Nanobody side chains at the surface of a DUF503 protein

The target is a DUF503 domain-containing protein. Its binding site spans a helix, the following strand and nearby loops, mixing acidic side chains with hydrophobic patches.

Target sequence: MKGLALEVELIIQESFSLKDKRRVLKSILDKSRAKYNVAAAEVSEQEILNRAVLAFSSVSNQYGQCERVLRSVIHLIDDQYQVEIVRIVWTEF

Starting nanobody: QLQLVESGGGLVQAGGSMRLSCAASRNIIPYRMGWHRQAPGKQRELVAKIRETNTLYADSVKGRFTISRDNTKNTVYLQMNSLKVEDTAVYYCAAWGDDDMAYYWGQGTQVTVSS

The predicted pose of the binder on its target:
Amino acid sequence: MKGLALEVELIIQESFSLKDKRRVLKSILDKSRAKYNVAAAEVSEQEILNRAVLAFSSVSNQYGQCERVLRSVIHLIDDQYQVEIVRIVWTEF
Amino acid sequence: QLQLVESGGGLVQAGGSMRLSCAASRNIIPYRMGWHRQAPGKQRELVAKIRETNTLYADSVKGRFTISRDNTKNTVYLQMNSLKVEDTAVYYCAAWGDDDMAYYWGQGTQVTVSS
Repeated sequence: MKGLALEVELIIQESFSLKDKRRVLKSILDKSRAKYNVAAAEVSEQEILNRAVLAFSSVSNQYGQCERVLRSVIHLIDDQYQVEIVRIVWTEF
Repeated sequence: QLQLVESGGGLVQAGGSMRLSCAASRNIIPYRMGWHRQAPGKQRELVAKIRETNTLYADSVKGRFTISRDNTKNTVYLQMNSLKVEDTAVYYCAAWGDDDMAYYWGQGTQVTVSS
């Protein structure tokens, strides 16, 4: 079994309240789970209006497959949302 | 290493149109390309971005602006229609590569919309 985790730090454009932020993050998390079957959660900076850290993970029999799935999540976030990705951290488990 | 040069900016009356171009020094296919703008006294904001054929627009420009790319010319365009005074800003071409986690920025081109 191979496991890979991804942390993504975001700056969210046009977040004027914690409610606006939560809508954007819920959409990212829900769509990532639905399309790529990843585990996903917000893991830091919950009280900061325009920033968030999201975590994602994938398991497979091959590290390369985990990476391809998680890179698809990165592209989904960058391509479909008004956010700026400022940091990515990969962790094997 | 990736260099971006904008052109096409200038003065235009409200309701008018303008097309910006961004020439890249190398192949743009692996990059997410975009346009940002910064009005005086405001923070830089996303206007539009494109990866392959997938596009996204800021709500304030949706329906009025169109981003496109020509991979054979390594060029990205922003067609701006129905321009408003609030579109006045310096417009920057940007590229983002997920391999090196780096943004590459052009020097910007001024767009001024007069009433």

Numbering runs sequentially along each chain, without an antibody scheme. Structures and binding effects alike are computed rather than measured.

At the start, the nanobody's Arg32 in CDR1 and Lys49 and Arg51 in CDR2 form salt bridges with target Asp78. Its Leu56 rests on the target loop from Gln80 to Gln82, while Trp96, Met101 and Tyr103 in CDR3 reach the strand.

We begin in CDR2 with Asn54Lys and Tyr57Gln, together an improvement in predicted binding. Lys54 lies against target Asp79, which asparagine only grazed, while position 57 stays marginal. Framework Asp59 also gains a backbone hydrogen bond to target Gln82. Neither mutation can be credited alone, and both carry forward.

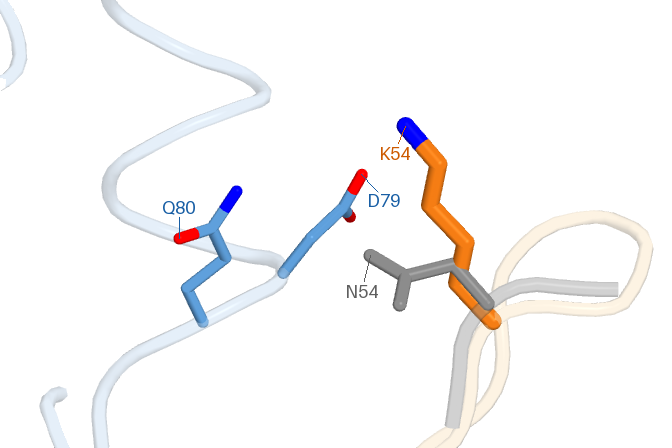
Asn54Lys beside target Asp79 and Gln80, with the old side chain gray, the new one orange and target residues blue. Only one of the repeated predictions is pictured each time, with dashes for its possible hydrogen bonds; a bond that most other predictions lack is treated as absent in the text.

Tyr103Arg is a large loss for predicted binding. Tyrosine's packing against target Glu84 becomes a salt bridge, and binder Trp96 loses contact with target Ile74 and Asp78. The charge pair apparently cannot repay the disturbed packing.

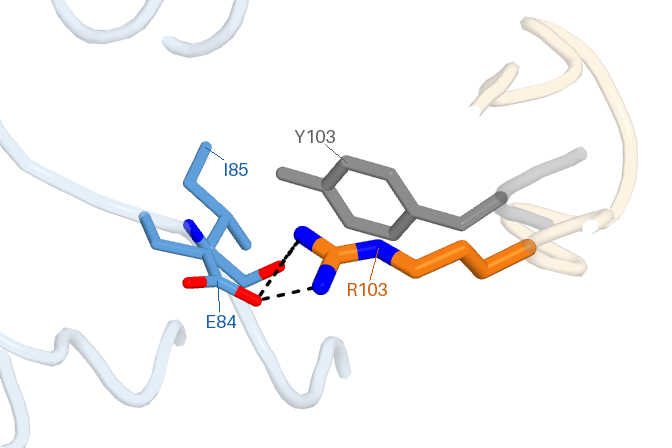
Tyr103Arg beside target Glu84 and Ile85.

By the model's reckoning, the mutant combining Trp96Leu, Met101Phe and Tyr103Arg binds far more weakly than the best design so far. The old residues covered target Ile74, Asp78, Glu84, Ile85 and Ile88; the mutant cannot be placed reliably. Arg103 is the natural suspect, given its effect alone.

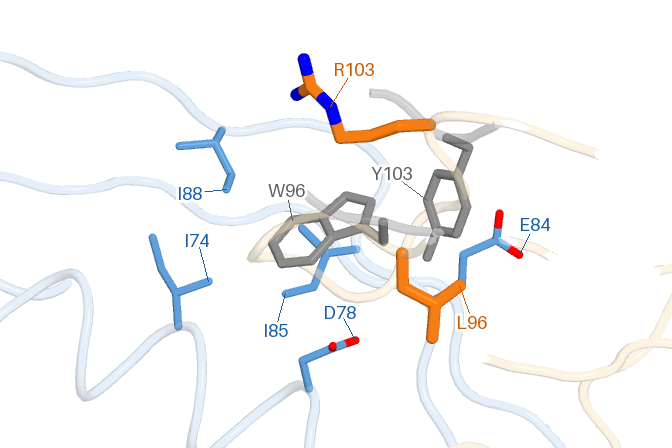
Trp96Leu and Tyr103Arg, laid onto the earlier pose, near target Ile74, Asp78, Glu84, Ile85 and Ile88.

For Lys49His, Lys54Arg and Ala58Leu together, the computed verdict is a loss. Lys49 had paired with target Asp78 and hydrogen-bonded to the target backbone at Asp78, Tyr81 and Val83. The nanobody now sits differently, with His49 and Arg54 engaging target Glu84 and Leu58 making no lasting contact. Losing the lysine's network may explain the move.

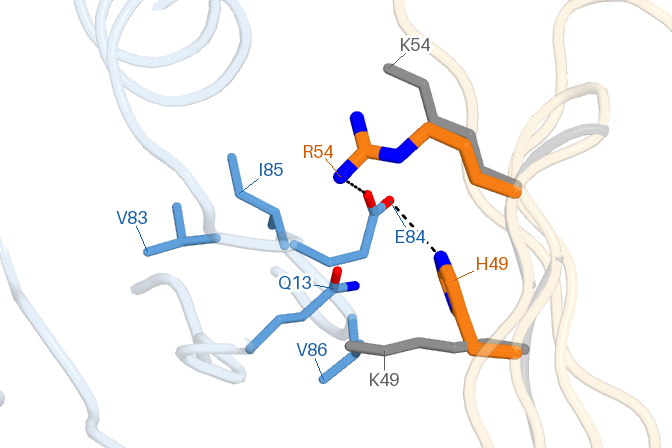
Lys49His and Lys54Arg near target Glu84 and Val86, with the old binder laid onto the new pose.

Introducing Lys49Arg sharply decreases predicted affinity and leaves no trustworthy pose. Positive charge is therefore not enough. Lysine's compact ammonium group probably fits among the target's backbone carbonyls in a way that arginine's broad, flat guanidinium cannot.

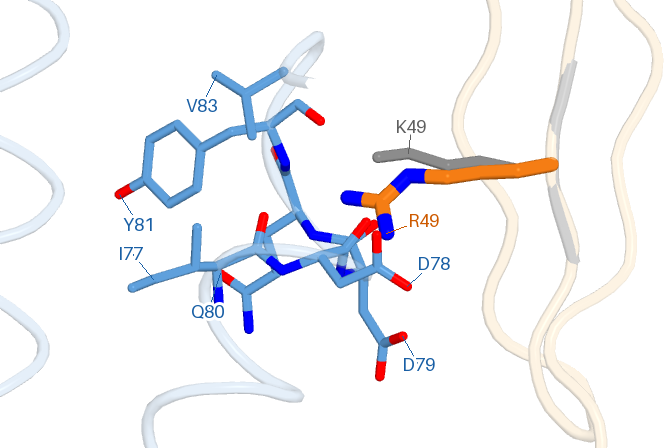
Lys49Arg, laid onto the earlier pose, near target Asp78, Tyr81 and Val83.

With Leu56Val, the modelled interaction suffers greatly, and the binding geometry becomes uncertain. Valine is shorter and branches nearer the backbone, so it probably cannot reach across target Gln80, Tyr81 and Gln82 as leucine does.

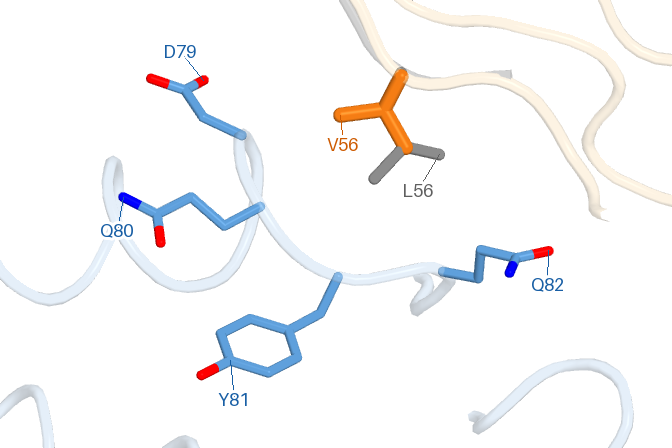
Leu56Val, laid onto the earlier pose, near target Gln80, Tyr81 and Gln82.

In terms of predicted binding, Met101Phe improves on the best design so far. Methionine packed against target Ile88, whereas the ring also reaches target Arg71, Ile74 and Trp90. Covering this largely hydrophobic patch between helix and strand seems to outweigh a lost salt bridge from binder Asp98 to target Arg71. Phe101 is kept.

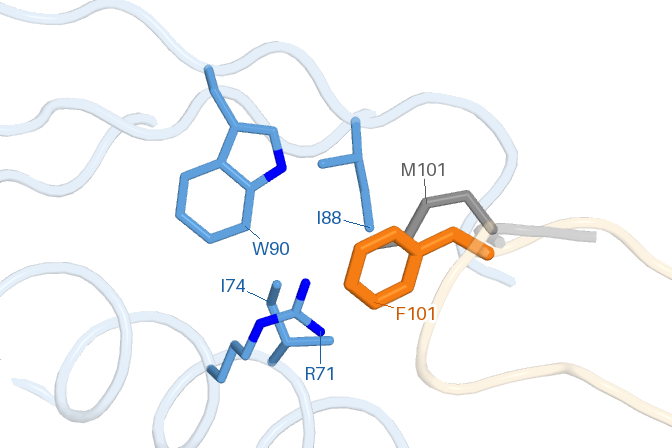
Met101Phe among target Arg71, Ile74, Ile88 and Trp90.

Lys54Asn is predicted to be binding-neutral. By now the lysine only brushes target Asp79, and asparagine packs against it, suggesting that a charge is unnecessary here. The best design so far retains Lys54.

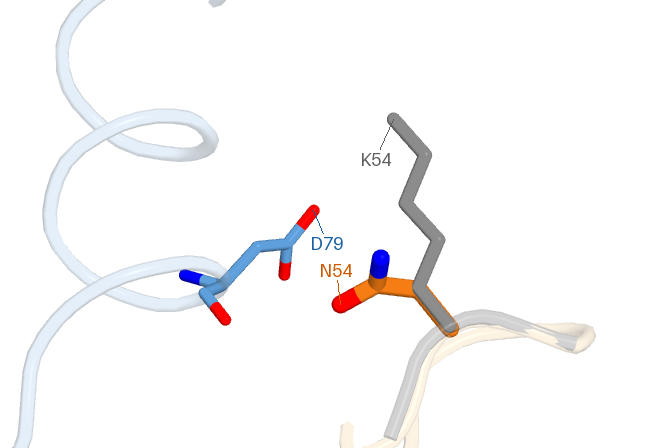
Lys54Asn beside target Asp79.

The model rates the mutant with Lys49Asn and Arg51His a much weaker binder, with no dependable pose. The old pair supplied salt bridges to target Asp78 and Asp79, and Arg51 also engaged target His75. Shorter, mostly uncharged replacements presumably cannot hold this acidic helix end, though their effects cannot be separated.

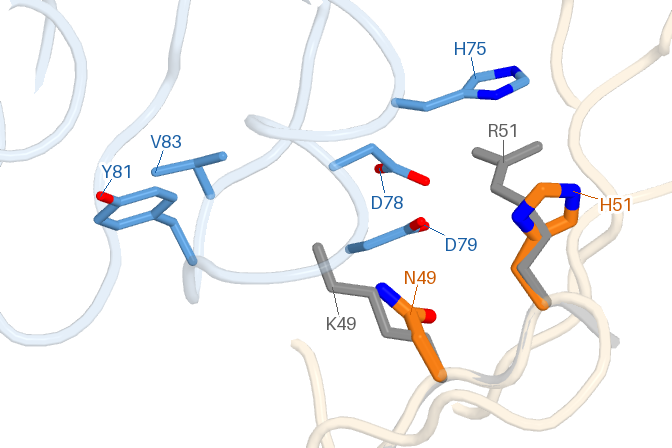
Lys49Asn and Arg51His, laid onto the earlier pose, near target His75, Asp78 and Asp79.

Take Lys54Asn, Gln57Tyr and Tyr103Arg together, and the computed verdict is a heavy loss. Positions 54 and 57 remain peripheral. Arg103 pairs with target Glu84 and hydrogen-bonds to the backbone of target Ile85, but binder Arg51 loses its hold on target His75 and Asp78. As before, arginine's gains on the strand seem to cost contacts on the helix.

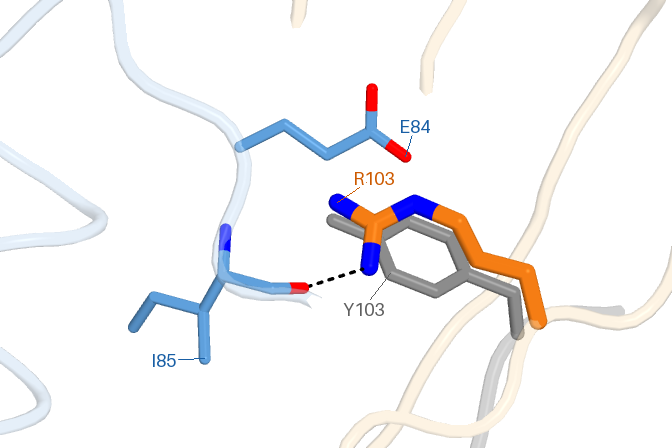
Tyr103Arg beside target Glu84 and Ile85.

Introducing Lys54Asn, Trp96Leu and Phe101Tyr increases predicted affinity. Asn54 hydrogen-bonds to target Asp79. Tyr101 keeps a ring against target Ile74 and Ile88 and hydrogen-bonds to target Arg71, as does the backbone of binder Asp99. Leu96 gives up nearly all of tryptophan's packing, so the new polar contacts may be compensating. No single mutation can claim the gain, and all three carry forward.

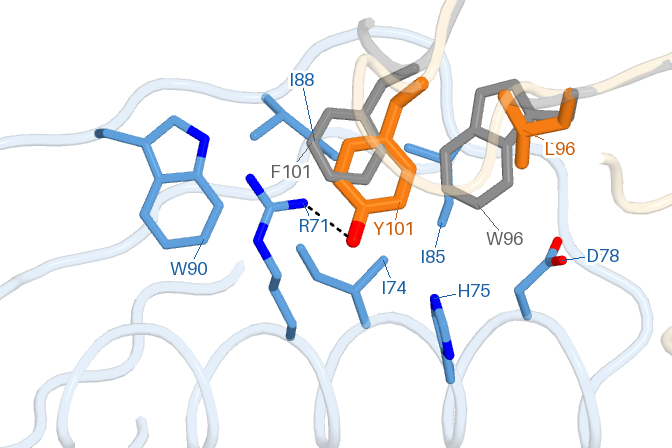
Phe101Tyr and Trp96Leu near target Arg71, Ile74, Asp78, Ile85 and Ile88.

With Tyr103Gly, the predicted interaction suffers. In the best design so far, Tyr103 lies against target Ile85 and hydrogen-bonds to its backbone. Glycine does neither, and the hydrogen bonds from binder Asp99 and Tyr101 to target Arg71 vanish too, suggesting that Tyr103 helps position CDR3.

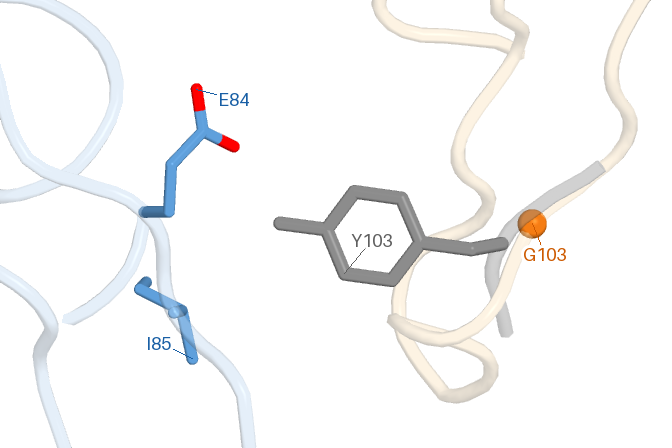
Tyr103Gly beside target Glu84 and Ile85.

For predicted binding, Lys49Tyr is a long step backward. The nanobody adopts another pose, in which Tyr49 has no stable target contact. A bulky, neutral ring apparently cannot replace lysine's salt bridge and backbone hydrogen bonds.

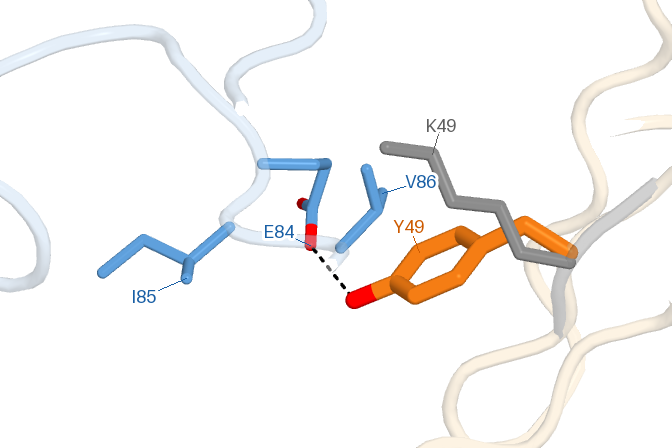
Lys49Tyr near target Glu84, Ile85 and Val86, with the old binder laid onto the new pose.

Lys49Glu is a severe loss for modelled binding. The pose changes, and Glu49 finds no consistent partner. In lysine's place, a carboxylate would probably repel target Asp78, and it could not donate hydrogen bonds to the nearby carbonyls.

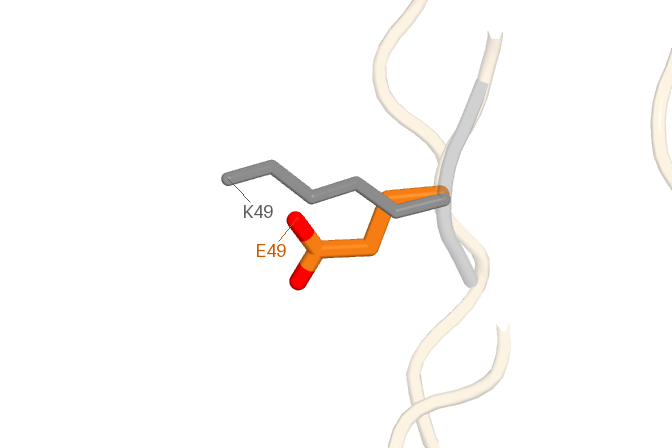
Lys49Glu, with the old binder laid onto the new pose and no target residue close enough to draw.

By the model's estimate, the mutant with Tyr101Phe and Tyr103Arg binds far more weakly, and no reliable pose emerges. It removes the tyrosines that hydrogen-bonded to target Arg71 and Ile85. Since phenylalanine served well at 101 earlier, Arg103 is the likelier cause.

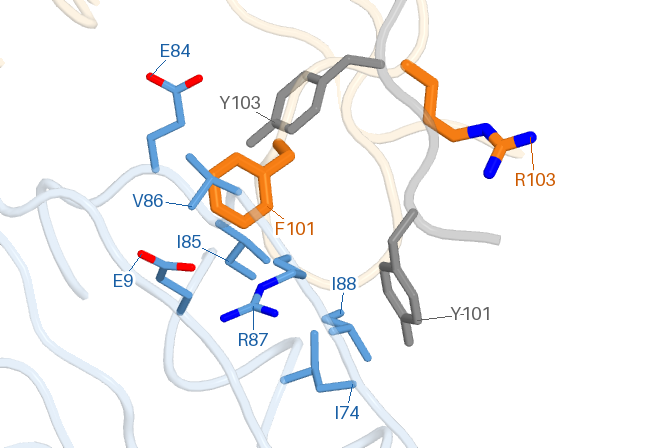
Tyr101Phe and Tyr103Arg, laid onto the earlier pose, near target Ile74, Glu84, Ile85 and Ile88.

For Ala58Thr, the computed verdict is neutral. Threonine rests on target Gln13, which alanine scarcely reached, but hydrogen bonds from binder Leu46 to that glutamine and from binder Asn54 to target Asp79 disappear. The changes seem to cancel, and Ala58 stays.

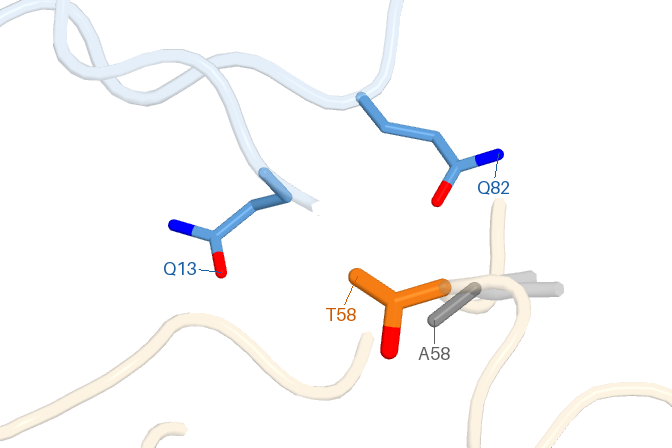
Ala58Thr beside target Gln13 and Gln82.

Introducing Asn54His, Leu56Lys and Asp98Lys greatly decreases predicted affinity. In an altered pose, positions 54 and 56 lose their contacts with target Asp79 through Gln82. Lys98 meets target Arg68, whereas aspartate had skimmed target Arg71 and His75. Losing Leu56 plausibly contributes, given the valine result, but this mutant does not isolate it.

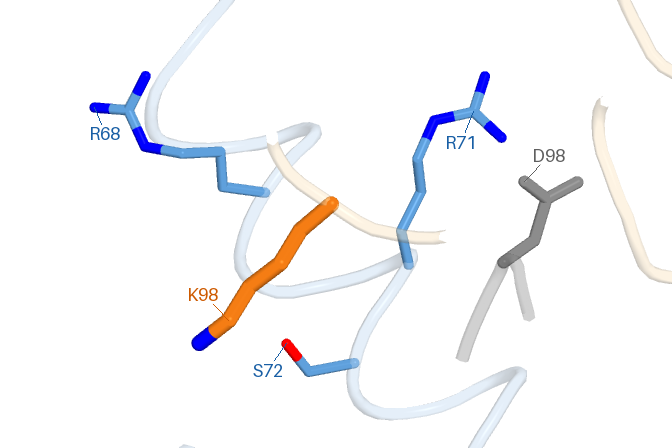
Asp98Lys near target Arg68, Arg71 and Ser72, with the old binder laid onto the new pose.

The best design overall differs from the start by Tyr57Gln, Trp96Leu and Met101Tyr, with position 54 back to asparagine. Its predicted binding is far better than the start's, and its interface is modelled with confidence.

Final sequence: QLQLVESGGGLVQAGGSMRLSCAASRNIIPYRMGWHRQAPGKQRELVAKIRETNTLQADSVKGRFTISRDNTKNTVYLQMNSLKVEDTAVYYCAALGDDDYAYYWGQGTQVTVSS

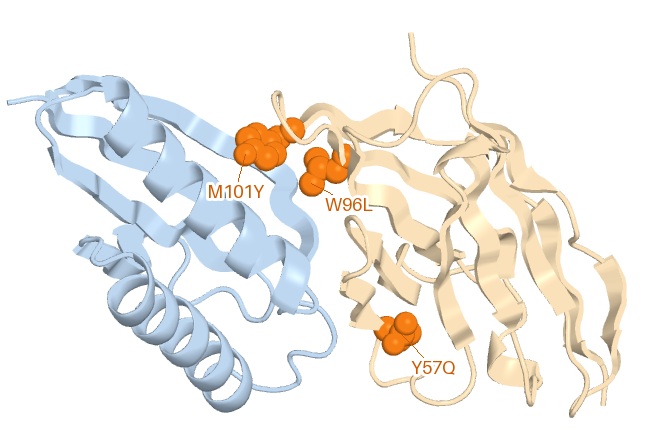
The whole final complex, with the target pale blue, the binder pale orange and side chains that differ from the start as orange spheres.

The predictions favor a binder that surrounds the acidic end of the target helix, Asp78 and Asp79, with positive side chains. Lysine at binder position 49 is the clearest preference, probably because it also fits the adjacent target backbone, and Arg32 and Arg51 supply further salt bridges. Leucine at 56 covers the neighboring loop. In CDR3, the predictions favor an aromatic ring at 101 over target Ile74 and Ile88, and tyrosine at 103 against the strand.

Binder positions 54 and 58 appear more tolerant, and 96 need not be tryptophan, at least alongside Asn54 and Tyr101. The changes to avoid are replacing Lys49, even with arginine, shortening Leu56, and putting glycine or arginine at 103, however attractive a salt bridge to target Glu84 may look.